# Side-chain swaps in a nanobody against a DUF3088 family protein

The target, a DUF3088 family protein from Alphaproteobacteria, had the sequence: MKDQLFILAAPFPDGGFDWYCNDCATLEGAMLVNPHWVDKIDVRRVAFPRPRQEIVDLVGPDWQGCPMLVMDKDRAPGDAIIVGDYAILQDVRAIGRALTSRHGGAGPHP

The starting nanobody had the sequence: QVQLVESGGGLVQVGGSLRLSCVVSGSTSFIGTIGWYRQAPGKRREMVADISFRGSTNYAGSVKGRFTISRDNAKKTSYLQMNNVKPEDTGVYYCRLITDKDYWGQGTQVTVSS

Folding the sequences together gives this model.
């Protein structure tokens, strides 16, 4: 399976205002810097309201937060959370490091 | 970074009461739904109760009328009052905060004994 990167679609309405997710926006920017990732990963932009069914169908209802990187568990970094046959990362910097390590390109500055 | 820490678990006799607390700390406004989930050995983690930022509550049918969820937004804390506990209430109880992300605590053990 290609790496699956779930991002909150922006803008999203909440409480009468439009928002974007800060960490998701960071990864949108990282993809602009690393355009070759488009051939290496599946980027899936999901709506804010729960349930986020595309995520639930893949990894169940316990982890629906975005951003989320979903990988096959047999080649996942050691800091990933194992969920069934998959491994997930939800920390934006960990996601950036994993994408760079797996697919090359520029990574998050320390 | 956001941390959830549960407390108040332990041994309780059938028909007794127990109060669980979940303190949320770190870089969060606490605007979101906070809830309690439980997992018995060999079973899936299941929702017990949740409460929205504005106080709207939901309960699993198996605990309705016996458990009460509440939150103190000033203290960033949620409480689960467990009354008239049954053996099937035994398990690890987890706190969850739902925002644009998911945050989970490490869990607190509740054991109901006769």
């Amino acid at each position: 399976m290609k790496d699956q990167l779930f991002i909150l679609a922006a803008p999203f309405p909440d409480g009468g205002f439009d928002w974007y997710c800060n960490d998701c926006a960071t990864l949108e920017g990282a993809m602009l810097v690393n355009p070759h990732w488009v051939d290496k990963i599946d980027v899936r932009r999901v709506a804010f309201p729960r349930p986020r069914q595309e995520i639930v169908d893949l990894v169940g209802p316990d982890w629906q937060g975005c951003p989320m990187l979903v990988m096959d568990k047999d080649r996942a970094p050691g800091d990933a959370i194992i969920v069934g046959d998959y491994a997930i990362l939800q920390d934006v910097r960990a996601i950036g490091r994993a994408l760079t390590s797996r697919h090359g390109g520029a990574g998050p500055h320390p | 970074q956001v941390q959830l820490v549960e407390s108040g678990g332990g041994l309780v006799q059938v028909g007794g009461s127990l109060r669980l607390s979940c303190v949320v700390s770190g870089s969060t406004s606490f605007i979101g739904t906070i809830g309690w989930y439980r997992q018995a050995p060999g079973k899936r983690r299941e929702m017990v109760a949740d409460i929205s930022f504005r106080g709207s509550t939901n309960y699993a049918g198996s605990v309705k009328g016996r458990f009460t969820i509440s939150r103190d937004n000033a203290k960033k804390t949620s409480y689960l009052q467990m009354n008239n506990v049954k053996p099937e209430d035994t398990g690890v109880y987890y706190c969850r905060l739902i925002t644009d992300k998911d945050y989970w605590g490490q869990g607190t053990q509740v054991t109901v004994s006769s």

Residues are numbered sequentially along each chain, without an antibody numbering scheme. All structures and outcomes below were computed, and binding was never measured.

The site combined strand residues of the target (Leu8, Asp14, Trp19), a helix bearing Asp23, and loops that included Arg50, Arg52 and the stretch from Pro61 to Pro67. The starting binder engaged it mainly through CDR3, while its framework residues Arg45 and Trp104 reached the target's Asp62. Each mutant carried one swap and was compared with the incumbent, the best design up to that point.

(1) Asp102Lys, in CDR3, came out far behind the starting design in the prediction. The aspartate had formed a salt bridge with the target's Arg50, packed against Trp63 and hydrogen-bonded to the backbone of Gln64 and Gly65. The mutant could not be placed reliably, plausibly because lysine brought a positive charge up against Arg50.

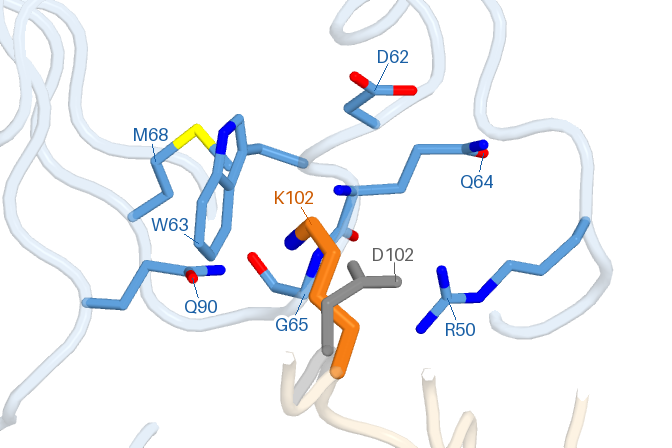
Asp102Lys overlaid on the earlier pose near Arg50, Trp63, Gln64 and Gly65, with the old side chain gray, the new one orange and target residues blue. The close-ups each come from a single predicted structure, whose polar contacts are dashed; some don't hold up in repeat predictions, and the text doesn't count them.

(2) Asp102Phe was also a far poorer predicted binder. No trustworthy pose emerged, although phenylalanine is uncharged. Avoiding repulsion thus seemed insufficient: the position probably needed a carboxylate to pair with the target's Arg50 and accept hydrogen bonds from the adjacent backbone.

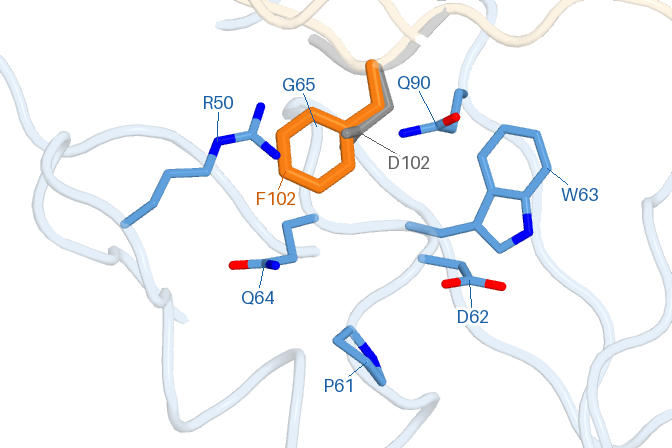
Asp102Phe overlaid on the earlier pose, with the target's Arg50, Trp63, Gln64 and Gly65.

(3) With Lys101Tyr, in CDR3, the prediction fell far behind. The lysine had lain against the target's Asp23 in a salt bridge, while its backbone bonded to Arg50. Tyrosine cannot supply that charge, which may be why the mutant's placement was uncertain.

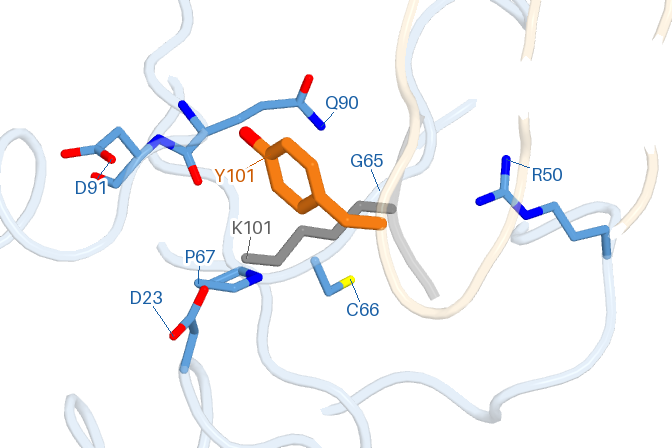
Lys101Tyr overlaid on the earlier pose, with the target's Asp23 and Arg50.

(4) Thr99Asn, also in CDR3, gave a poorer predicted binder. Threonine had hydrogen-bonded to the target's Arg50 through its main chain, which asparagine could equally do. The earlier contacts therefore did not explain why the mutant lacked a dependable pose.

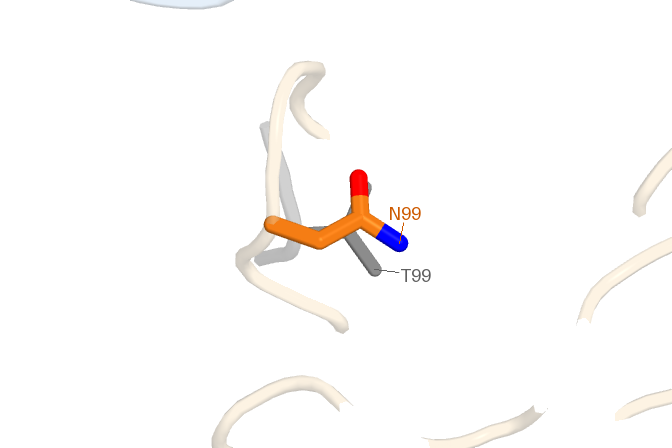
Thr99Asn, with no target residue near enough to be drawn.

(5) Phe30Tyr, in CDR1, came out ahead in the prediction and became the incumbent. Phenylalanine had made no consistent contact, whereas tyrosine packed against the target's Asp14 and Trp19 and hydrogen-bonded to both the side chain and backbone of Asp14. The added hydroxyl apparently anchored the ring there. In CDR3, Thr99 gained a backbone bond to the target's Arg52, and Asp100 settled against Leu8 and Cys21. The binder's Arg45 lost its salt bridge to Asp62, and its Arg96 lost bonds to the backbone of Pro61 and Asp62.

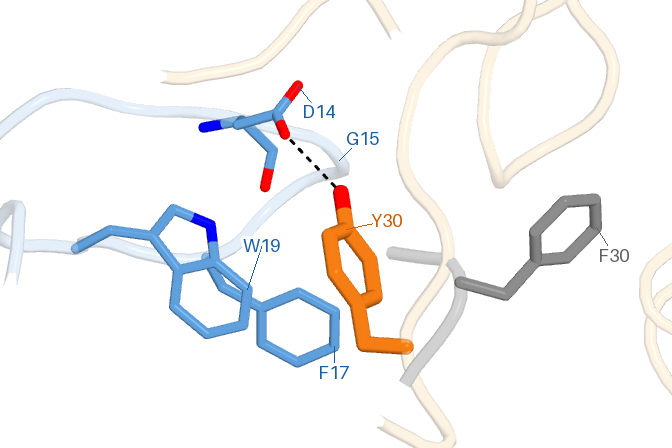
Phe30Tyr, with the old binder overlaid on the new pose, beside the target's Asp14, Gly15, Phe17 and Trp19.

(6) Tyr30Met left the mutant far behind the new incumbent in the prediction. Flexible methionine offers neither a flat ring for the target's Trp19 nor a hydroxyl for Asp14, and the model settled on no convincing arrangement.

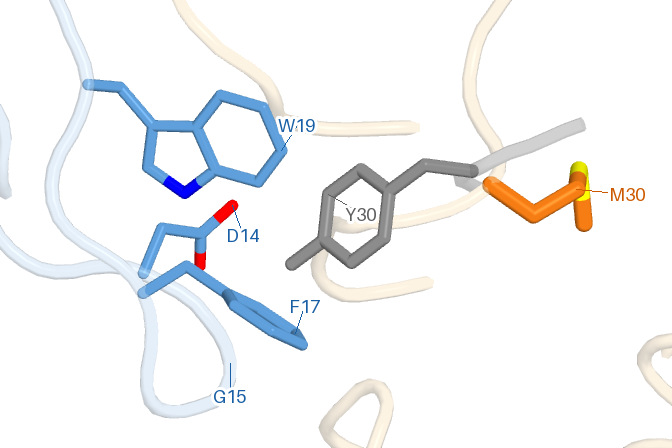
Tyr30Met overlaid on the earlier pose, with the target's Asp14 and Trp19.

(7) A far poorer predicted binder resulted from Asp100Met, in CDR3. Aspartate had packed against the target's Leu8 and Cys21, with its main chain bonded to Arg52 and to the backbone of Cys66. Methionine might have suited those nonpolar neighbours, yet the pose became unreliable. The longer side chain may have displaced the loop, or the negative charge may have mattered near the target's arginines.

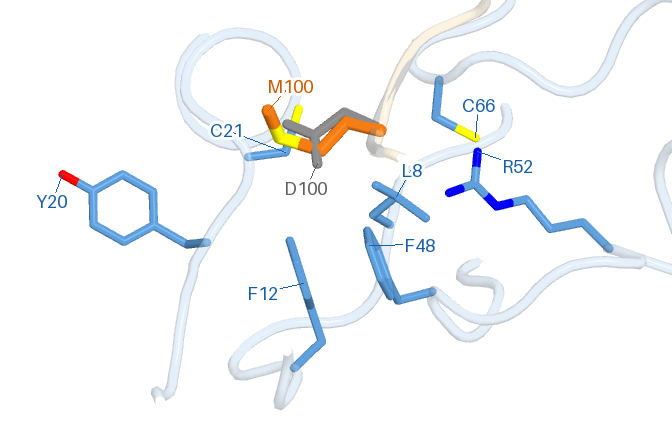
Asp100Met, with the target's Leu8, Cys21, Arg52 and Cys66.

(8) Gly32Asn, in CDR1, came out far behind in the prediction. Glycine had only grazed the target's Asp14, and the mutant had no well-defined position on the target. The loop may have had little room for a side chain here, or needed a backbone conformation that favors glycine.

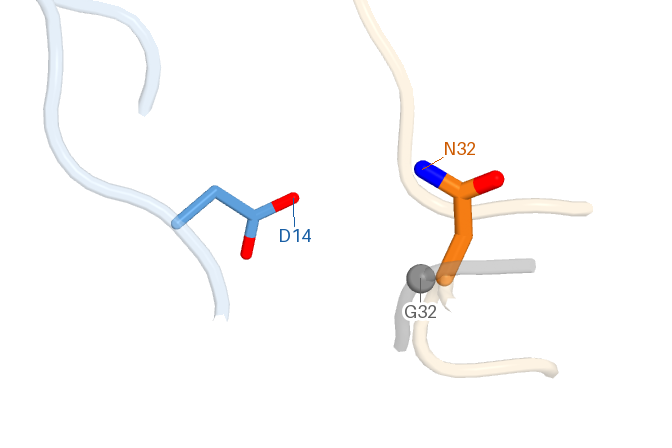
Gly32Asn, with the target's Asp14.

(9) Asp100Tyr made for a far poorer predicted binder. Like methionine, tyrosine yielded no credible pose. Both are larger than aspartate and uncharged, so it remained unclear whether size or charge mattered more beside the target's Leu8, Cys21 and Arg52.

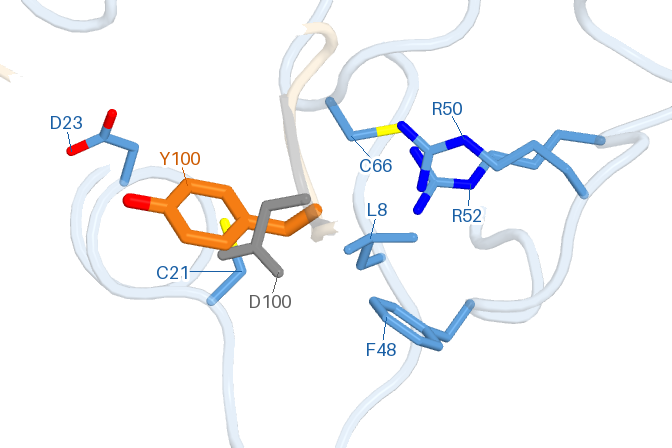
Asp100Tyr, with the target's Leu8, Cys21, Arg50, Arg52 and Cys66.

(10) The prediction put Tyr30His far behind the incumbent. Histidine is aromatic and can form hydrogen bonds, but this mutant could not be docked with confidence. Its shorter side chain perhaps could not reach the target's Asp14 while lying against Trp19.

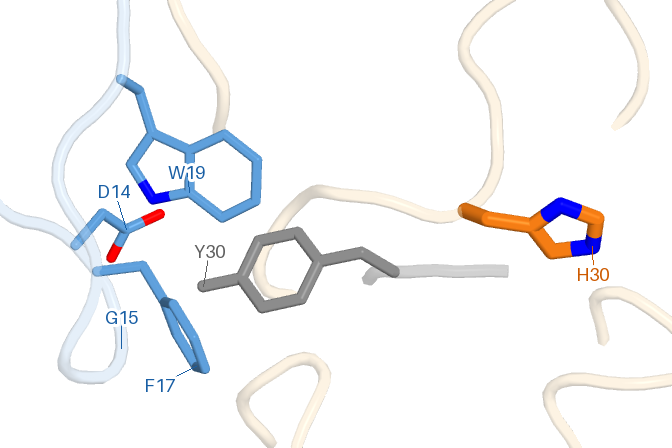
Tyr30His, with the target's Asp14 and Trp19.

(11) Thr99Asn, now made alongside Tyr30, came out about level in the prediction. Asparagine retained threonine's main-chain bonds to the target's Arg50 and Arg52, and the incumbent stayed. The same swap had been unfavorable in the starting design, so the CDR1 contact may have made the complex more tolerant.

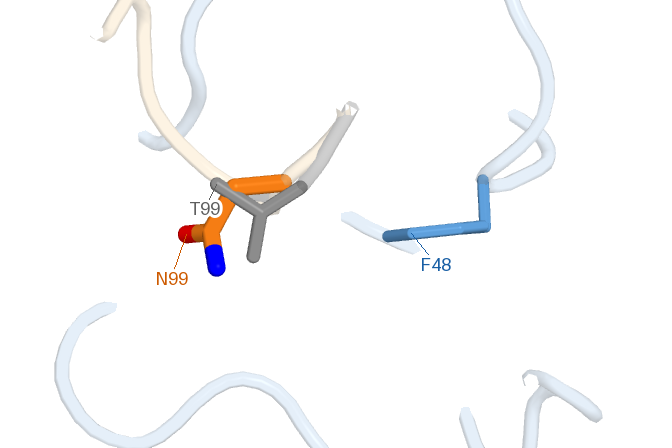
Thr99Asn, with the target's Phe48.

(12) Tyr30Val was a far poorer predicted binder, and its pose was left in doubt. Short, branched and nonpolar, valine presumably could neither cover the target's Trp19 nor bond to Asp14 as tyrosine had.

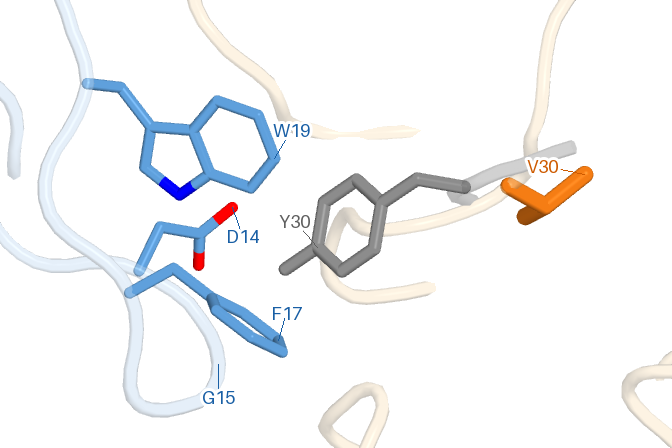
Tyr30Val overlaid on the earlier pose, with the target's Asp14 and Trp19.

(13) Thr33Gln, in CDR1, left the prediction essentially unchanged and was not carried forward. Neither residue made lasting contact with the target, consistent with a position that contributed little to the interface.

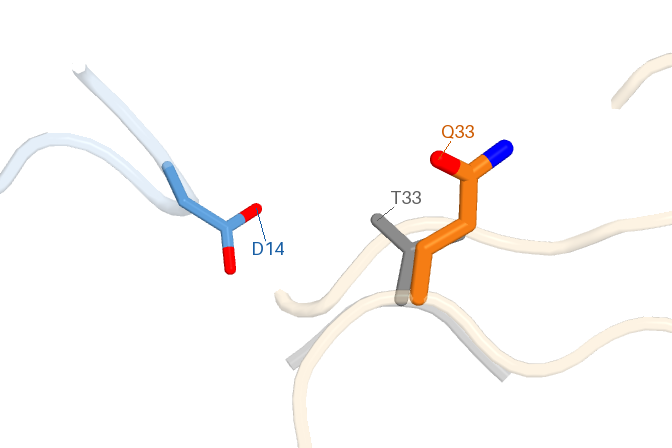
Thr33Gln, with the target's Asp14.

(14) For Tyr30Pro, the predicted result lay far behind the incumbent. Proline removed the phenol that had engaged the target's Asp14 and Trp19, and may also have constrained CDR1. No reliable complex was obtained.

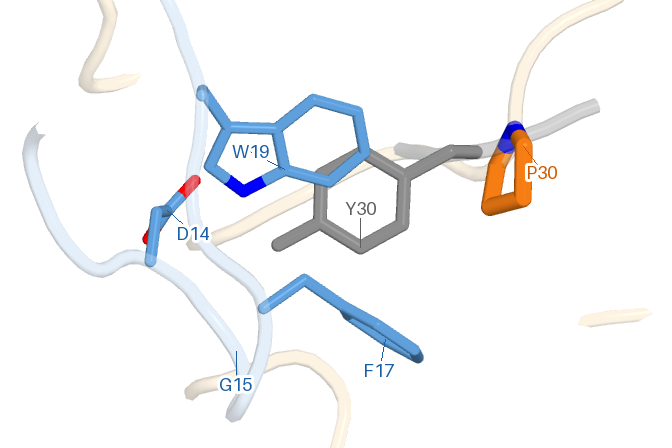
Tyr30Pro overlaid on the earlier pose, with the target's Asp14 and Trp19.

(15) Gly32Ser came out behind in the prediction. Serine turned glycine's marginal contact into a hydrogen bond with the target's Asp14, and the binder's Ile31 moved against Trp19. However, Tyr30 lost its bond to the Asp14 side chain and its packing on Trp19, while Asp100 drew away from the target's Leu8. As with asparagine, a side chain here seemed to disturb a more valuable arrangement.

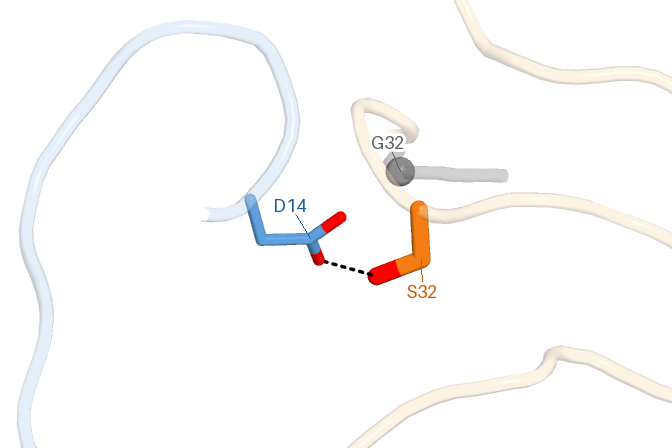
Gly32Ser, with the target's Asp14.

(16) Thr99Gly produced a better predicted binder, which took over as incumbent. The main-chain bonds to the target's Arg50 and Arg52 persisted. The binder's Phe53 gained packing against the target's Phe17, although Asp102 lost its contacts with Gln64 and Gly65. Since threonine, asparagine and glycine could all make the same bonds, the side chain appeared dispensable. Glycine may have eased the bend of the loop, but the contacts alone did not explain the gain.

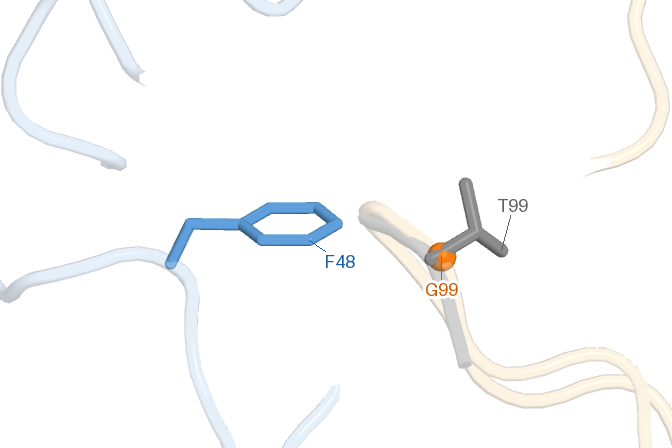
Thr99Gly, with the target's Phe48.

(17) Ile98Tyr, in CDR3, moved ahead in the prediction and was carried forward. Both residues packed against the target's Arg50, but an aromatic face can make a cation–π interaction with arginine, a plausible advantage. The binder's Tyr30, Arg96 and Asp102 gained hydrogen bonds to the target backbone at Gly15, Pro61 and Gln64, respectively. Its Phe53 and Arg54 gave up contacts with the target's Phe17 and Gly15.

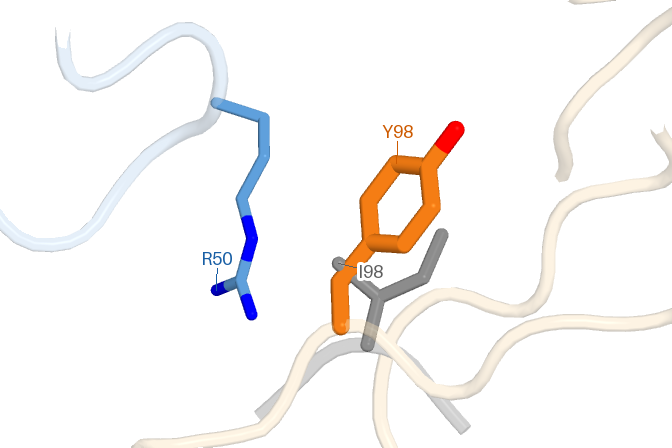
Ile98Tyr, with the target's Arg50.

(18) Tyr98Gln was a poorer predicted binder than the incumbent. The new residue still packed against the target's Arg50 and added a main-chain hydrogen bond to it. That bond apparently did not compensate for the missing ring, consistent with tyrosine's advantage over isoleucine.

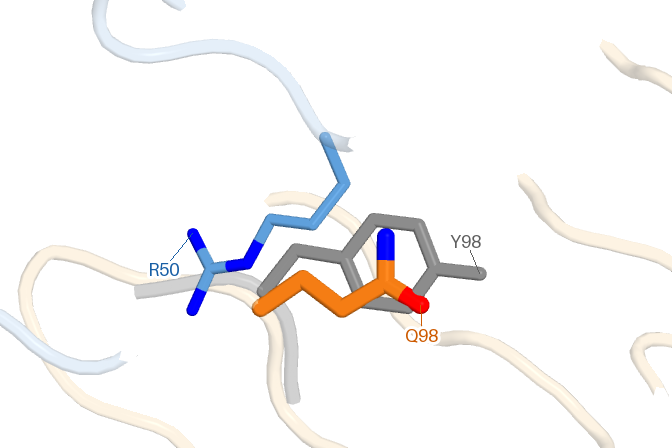
Tyr98Gln, with the target's Arg50.

The best design overall combined Phe30Tyr, Thr99Gly and Ile98Tyr. It came out far ahead of the starting nanobody in the prediction, although its interface was modelled with only moderate confidence.

Its sequence was: QVQLVESGGGLVQVGGSLRLSCVVSGSTSYIGTIGWYRQAPGKRREMVADISFRGSTNYAGSVKGRFTISRDNAKKTSYLQMNNVKPEDTGVYYCRLYGDKDYWGQGTQVTVSS

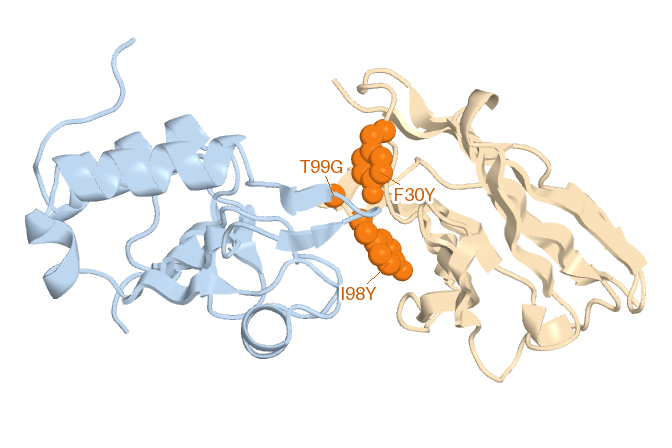
The final complex, with the target pale blue, the binder pale orange and the side chains that differ from the start as orange spheres.

Against this target, the predictions favored a CDR3 organized around the target's Arg50, with an aromatic ring at binder position 98 to lie against it and aspartate at 102 to pair with it. Glycine was preferred at 99, where the main chain bonded to Arg50 and Arg52. Compact aspartate suited position 100, beside the target's Leu8 and Cys21, and lysine at 101 complemented Asp23. In CDR1, the predictions favored tyrosine at 30, offering a ring to the target's Trp19 and a hydroxyl to Asp14, with glycine kept at 32. They weighed against removing or reversing the CDR3 charges, enlarging position 100, replacing Tyr30, or seeking an extra hydrogen bond at the expense of aromatic packing.